# Side-chain choices for a minibinder against an ArsR-family regulator

The binder covers a largely helical surface on an ArsR-family DNA-binding transcriptional regulator from Alphaproteobacteria. This surface brings the target's N-terminal region together with a leucine-rich helix from later in the chain. All structures and binding outcomes here are computational predictions, and none comes from an experiment.

Target sequence: MTKPISTRICRSVGEASEFMKLIGNANRLAIVCYLMETEASVAALETQLGIVQPTLSQQLTELREAGVIAGRREGKTIVYRVNDPRVEELVHTLRGLFSGLDDVTGRAAMRTVPVDEMMFD

Starting binder, 80 residues: SSLDALNAWKAFLRGLRDRLREVAPEDYEELKDDINDVIDADPGEDDDPKINLLLAQILELLLAAFHAVREAERRAAENQ

This is the structural model for those sequences.
Amino acid sequence: MTKPISTRICRSVGEASEFMKLIGNANRLAIVCYLMETEASVAALETQLGIVQPTLSQQLTELREAGVIAGRREGKTIVYRVNDPRVEELVHTLRGLFSGLDDVTGRAAMRTVPVDEMMFD
Amino acid sequence: SSLDALNAWKAFLRGLRDRLREVAPEDYEELKDDINDVIDADPGEDDDPKINLLLAQILELLLAAFHAVREAERRAAENQ
């Protein structure tokens, strides 16, 4: 039994495939997942996700041009948020996959490694 | 690249397939052929329309399989 391509989130193969290409990148997925929890400035994203410039700015631009995130100016900084309710629903569902798989398969979840455990020698 | 995205989503789908088999075996039996067909598909050299179709199919299969796993986990929690 085959359902049509998801009509709740995407209306066409083209729209679905464009979304999957956009989110099928580790950096962009990490950014979106973090922004689902809280709005964040560029500096906060860099610190919390470890994505350095210029890569972080490139990824934010792609997400912004696709309408997935939006920024607002707060003084001299820009604070980003998720901006697409369809994307919010899909990303929320996908986050459930990560959490469920981690719980079942054990310690696959990679939380922040403590600084003293980083390989800096 | 479109192929890099396809391979990343195949990896997620493989993990979800394995979880589905563990917790929702009837749903697994219903979906396994479609899931395996997509995972095993090789678009070949440069067929962008085929990659797009596979990505859309993966999205549908991820949503169906995730729903089934979540329902199975919810039922298991209620029985505890």

The target offers nonpolar side chains, including Met20, Ile23, Leu90, Leu94, Leu97 and Phe98, alongside polar Ser17, Lys21 and Thr93. The binder meets them with helices 1 and 3. From helix 1, its Trp9 lies against target Met20, Ile23, Gly24 and Leu94 and hydrogen-bonds to the Met20 backbone.

Each candidate makes one mutation in the working design, meaning the best binder so far, and is compared with it.

## 1. Glu60Asp

Glu60Asp, in helix 3, leaves predicted binding about the same. The glutamate rests against target Pro4, while the shorter aspartate meets target Ser6 and hydrogen-bonds to its backbone. The charge is preserved, and one contact seems to substitute for the other. The working design keeps Glu60.

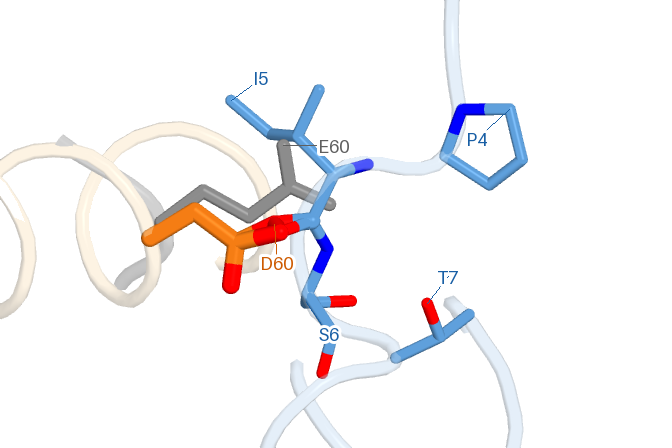
Glu60Asp near target Pro4 and Ser6, with the old binder laid onto the new pose, the old side chain gray, the new one orange and target residues blue. Here and below, any dashes link polar atoms that lie close in one sampled model; the description keeps to bonds found in a majority of the models.

## 2. Leu55Tyr

With Leu55Tyr in helix 3, predicted binding is weaker. Leucine fits against target Ser17, Met20 and Lys21. A larger, rigid ring may be hard to accommodate there, but the candidate cannot be placed reliably on the target, so its contacts are unknown. Leu55 stays.

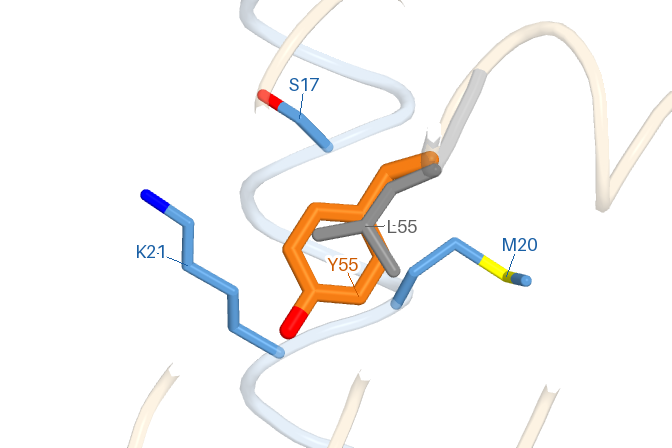
Leu55Tyr laid onto the earlier design's pose, beside target Ser17, Met20 and Lys21.

## 3. Phe66Ser

Phe66Ser scores far above the working design. On helix 3, phenylalanine covers target Thr93, Gly96 and Leu97, whereas serine touches only Thr93. The binder shifts, and its Leu59 gains contact with target Ile9 and Phe19. The bulky ring may have kept the helix from settling, despite making contacts of its own. Ser66 is carried forward.

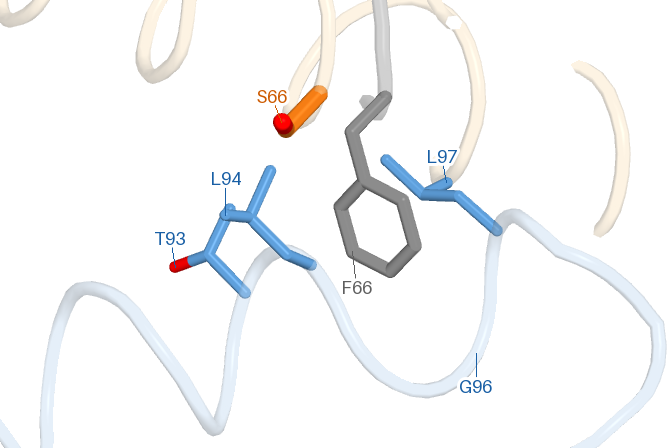
Phe66Ser beside target Thr93, Leu94, Gly96 and Leu97.

## 4. Ile58Arg

Predicted binding is far weaker with Ile58Arg. Isoleucine on helix 3 presses against target Met20, which arginine only grazes. Placing a charge beside this nonpolar side chain is probably costly, and a new hydrogen bond from binder Arg70 to target Thr93 does not make up for it. Ile58 is retained.

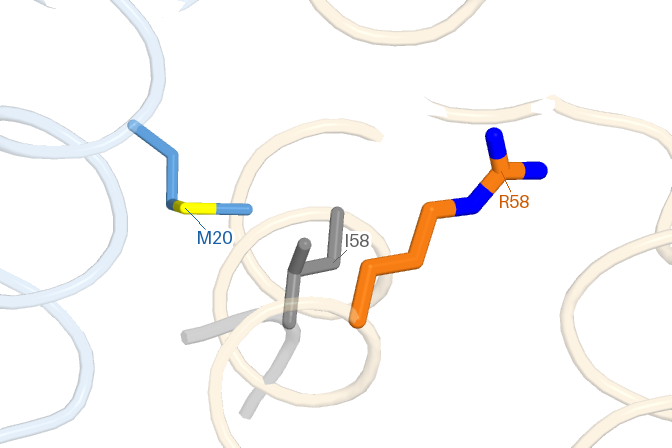
Ile58Arg next to target Met20.

## 5. Ala56Val

The Ala56Val candidate scores below the working design. Alanine on helix 3 touches target Val13, and valine adds Ala16 and Ser17. However, binder Leu55 loses target Ser17, and binder Leu59 loses target Ile9 and Ala16. Valine, which branches close to the backbone, may gain its contacts at its neighbours' expense. Ala56 remains.

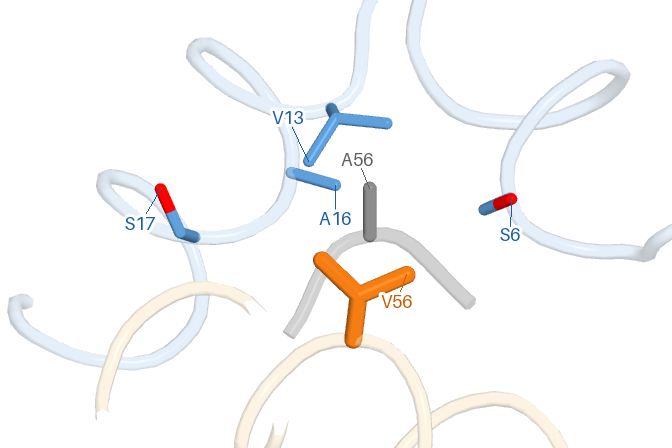
Ala56Val with target Val13, Ala16 and Ser17.

## 6. Leu53Arg

Leu53Arg makes no appreciable difference to predicted binding. Both side chains merely brush target Val13, suggesting that this helix 3 position is peripheral enough to accept a charge. The mutation is not kept.

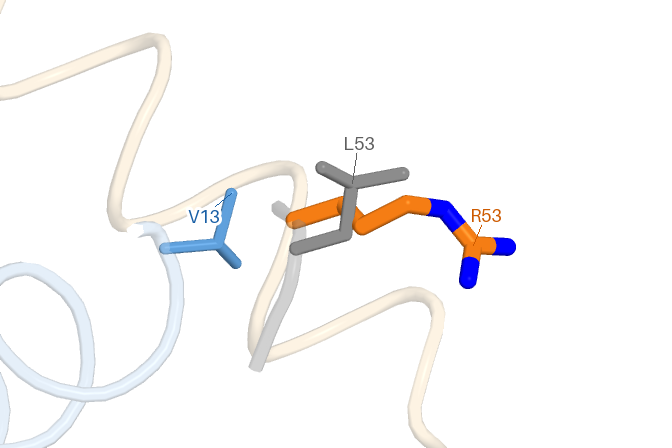
Leu53Arg near target Val13.

## 7. Leu59Met

Leu59Met weakens predicted binding. From helix 3, leucine reaches target Ile9, Ala16, Phe19, Met20 and Leu90. Methionine gives up Ile9 and Leu90 and picks up Cys10 as the binder repositions. Both side chains are hydrophobic, so leucine's branched shape likely fits this patch better than a flexible, unbranched chain. Leu59 stays.

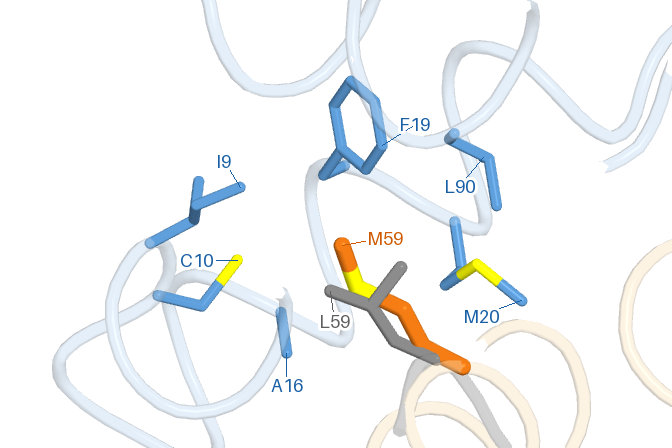
Leu59Met among target Ile9, Cys10, Ala16, Phe19, Met20 and Leu90.

## 8. Ala56Ser

Ala56Ser scores about level with the working design. Serine preserves the contact with target Val13, although binder Leu59 loses target Phe19. A small, unbranched polar group appears easier to accommodate here than valine. The working design keeps alanine.

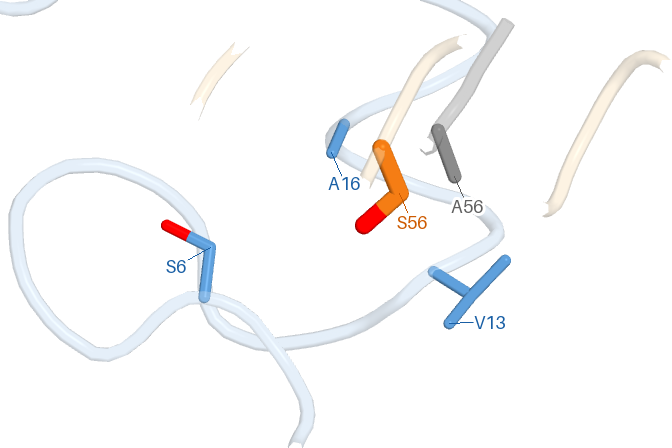
Ala56Ser with target Ser6, Val13 and Ala16.

## 9. Ala8Phe

Predicted binding is stronger with Ala8Phe, in helix 1. Alanine scarcely reaches target Gly24. Phenylalanine spreads over the target's loop residues Gly24 and Asn25 and meets Ala26, Leu29 and Val104, while binder Leu59 gains target Cys10. The ring plausibly buries surface that a methyl group leaves uncovered. Phe8 joins Ser66 in the working design.

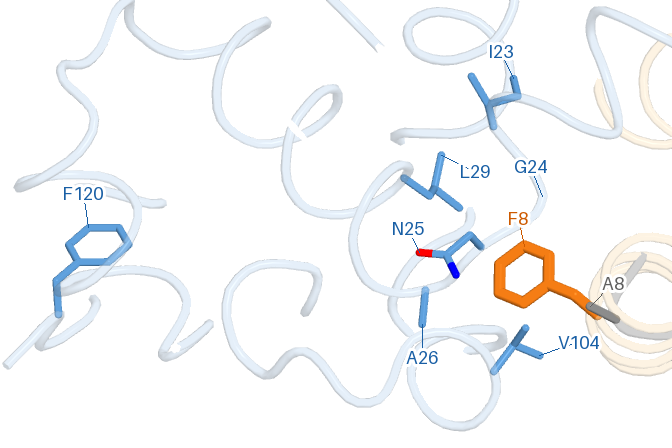
Ala8Phe beside target Gly24, Asn25, Ala26, Leu29 and Val104.

## 10. Asn52Gln

After Asn52Gln, in helix 3, predicted binding is essentially unchanged. Both amides lie against target Ser17, but the longer glutamine lacks asparagine's hydrogen bond to target Lys21. Binder Ser2 also loses its hydrogen bond to that lysine. These bonds may contribute little because water competes for them. Asn52 is retained.

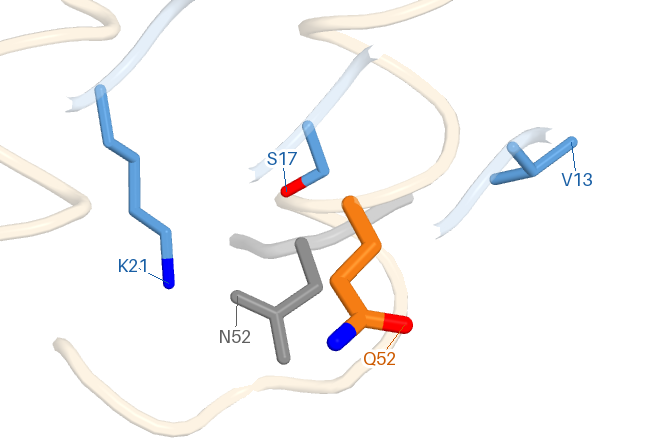
Asn52Gln near target Val13, Ser17 and Lys21.

## 11. Ala5Gly

Ala5Gly scores much like the working design. Removing this methyl group from helix 1 replaces the contact with target Lys21 with a faint one to Gly24, and binder Leu63 gains target Ser6. The methyl seems dispensable, but with no gain, Ala5 stays.

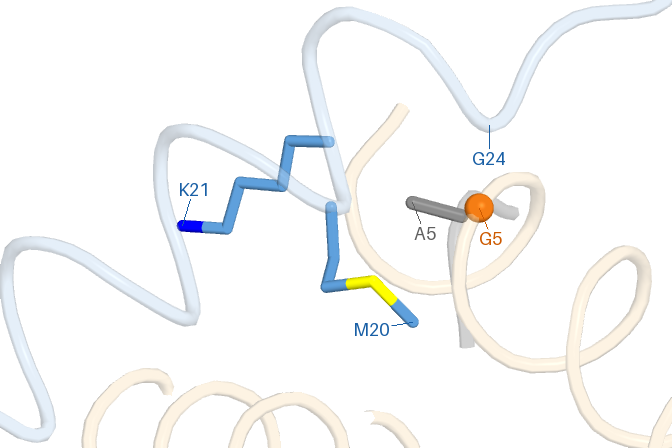
Ala5Gly beside target Met20, Lys21 and Gly24.

## 12. Ala5Ser

Predicted binding holds steady with Ala5Ser. Serine keeps alanine's contact with target Lys21 and adds a hydrogen bond to its backbone. Elsewhere the binder gains contacts with target Ser6 and Thr93, while its Leu59 loses target Cys10 and Ala16. These changes may offset one another, and the mutation is set aside.

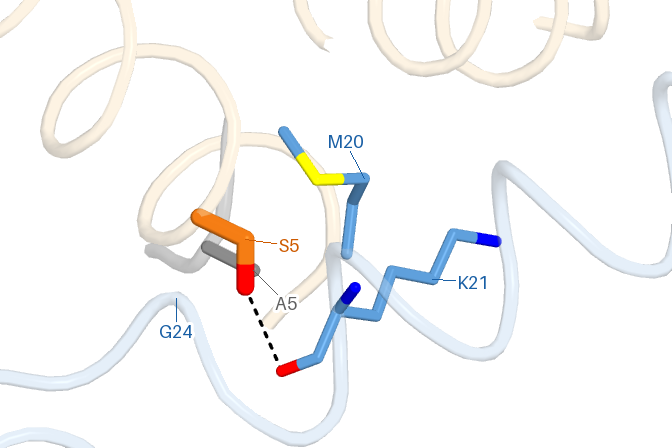
Ala5Ser beside target Met20, Lys21 and Gly24.

## 13. Asn52Asp

The Asn52Asp candidate is on a par with the working design. Aspartate still touches target Ser17, now hydrogen-bonds to it, and turns the hydrogen bond with target Lys21 into a salt bridge. Binder Leu16 loses target Leu97. That loss, or the cost of stripping water from the charges, may cancel any benefit. Asn52 remains.

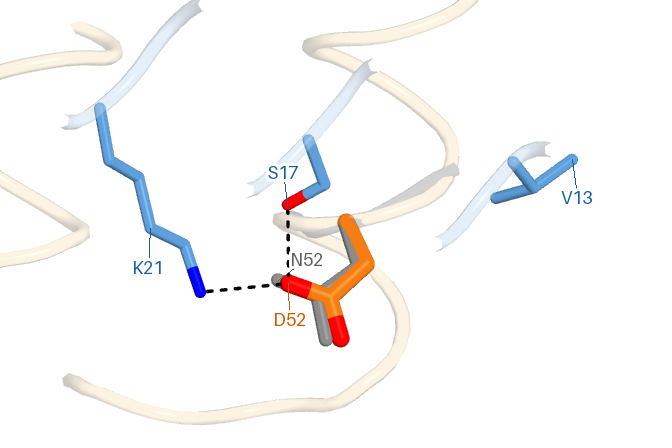
Asn52Asp near target Val13, Ser17 and Lys21.

## 14. Arg70Leu

Arg70Leu, in helix 3, has little effect on predicted binding. Arginine skims target His92 and Thr93, whereas leucine settles against Gly96 and Leu97. The contacts do not explain why this added packing brings no advantage. Arg70 stays.

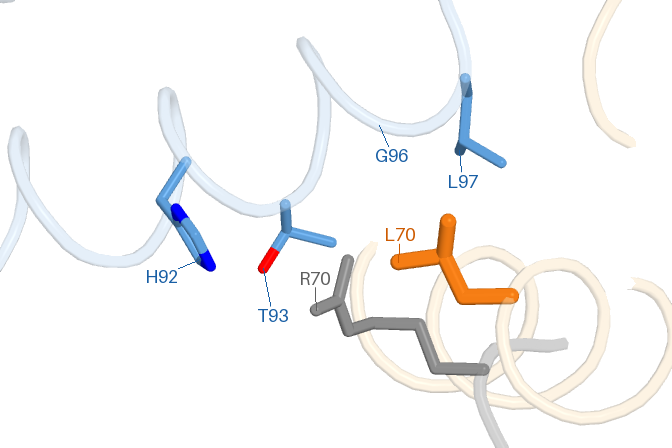
Arg70Leu with target His92, Thr93, Gly96 and Leu97.

## 15. Leu16Gly

Leu16Gly scores above the working design. Leucine on helix 1 rests on target Leu97, while glycine hardly reaches Leu97 or Phe98. Binder Arg19 now lies against Leu97 and hydrogen-bonds to its backbone, and binder Leu63 gains target Thr93, although binder Leu59 loses target Ala16. Glycine usually destabilizes helices, but here the freed space may let neighbouring residues engage. Gly16 is carried forward.

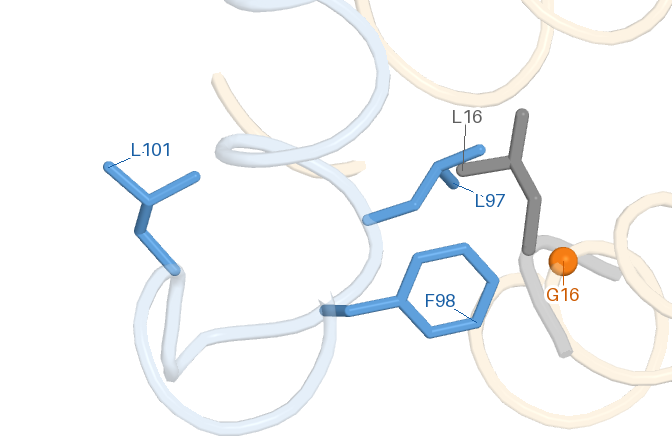
Leu16Gly near target Leu97, Phe98 and Leu101.

## 16. Phe12Ile

With Phe12Ile in helix 1, predicted binding is about the same. Phenylalanine spans target Leu29 and Phe98, and isoleucine keeps only Phe98. A smaller hydrophobic group seems sufficient, perhaps because binder Phe8 also covers target Leu29. The working design retains Phe12.

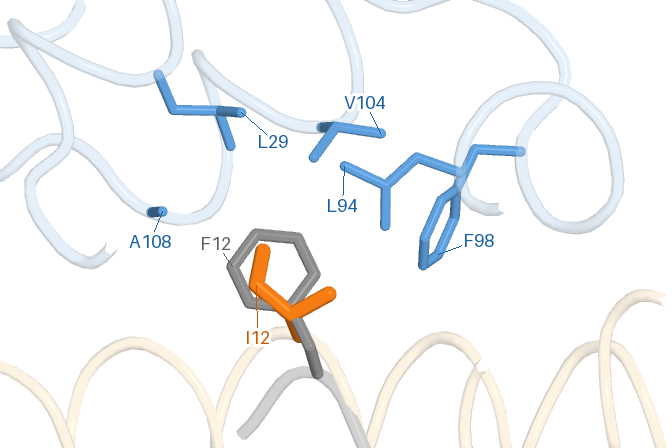
Phe12Ile among target Leu29, Leu94 and Phe98.

## 17. Ala56Trp

Ala56Trp scores roughly level with the working design. Tryptophan keeps alanine's contact with target Val13 and adds Ala16, while binder Ile58 loses target Met20. Since so large a residue is tolerated, size alone cannot explain valine's result, and branching near the backbone is a likelier cause. Ala56 stays.

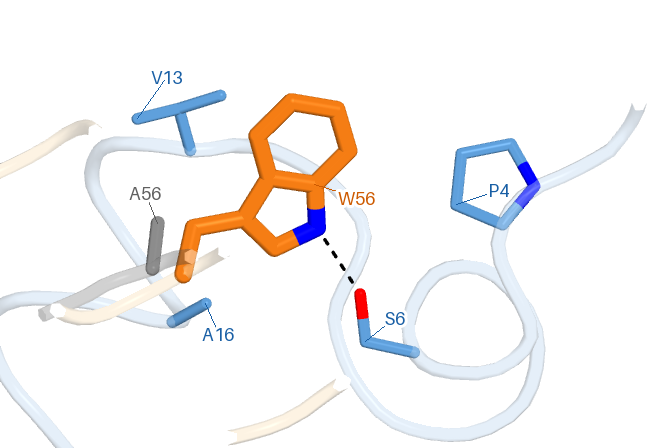
Ala56Trp with target Pro4, Ser6, Val13 and Ala16.

## The final design

The highest-ranked variant combines Ala8Phe, Leu16Gly and Phe66Ser. Its predicted binding is far stronger than that of the starting binder, and its interface is modelled with confidence.

Final sequence: SSLDALNFWKAFLRGGRDRLREVAPEDYEELKDDINDVIDADPGEDDDPKINLLLAQILELLLAASHAVREAERRAAENQ

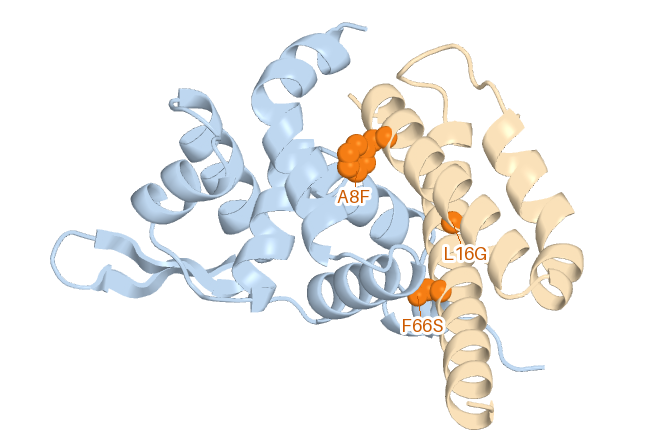
The final complex, with the target pale blue, the binder pale orange and the Ala8Phe, Leu16Gly and Phe66Ser positions as orange spheres.

## What this target wants from a binder

The predictions favor a hydrophobic cluster around target Met20, formed by binder Trp9, Leu55, Ile58 and Leu59. Trp9 also supplies a hydrogen bond to the target backbone, though no candidate tests its replacement. Nearby, they favor a large nonpolar side chain such as phenylalanine at binder position 8, over target Gly24, Asn25, Ala26 and Leu29. Either phenylalanine or isoleucine serves at position 12, against target Phe98.

Facing target Thr93 and Leu97, the predictions favor small residues at binder positions 16 and 66. In the final model, binder Ser66 hydrogen-bonds to the backbone of target Thr93, and binder Arg19 to that of target Leu97. Binder positions 5, 52, 53, 60 and 70 tolerate the mutations tried, and extra polar bonds there bring no clear predicted gain.

The binder residues to avoid, according to these predictions, are tyrosine at 55, valine at 56, methionine at 59, leucine at 16 and, above all, charged arginine at 58 and bulky phenylalanine at 66.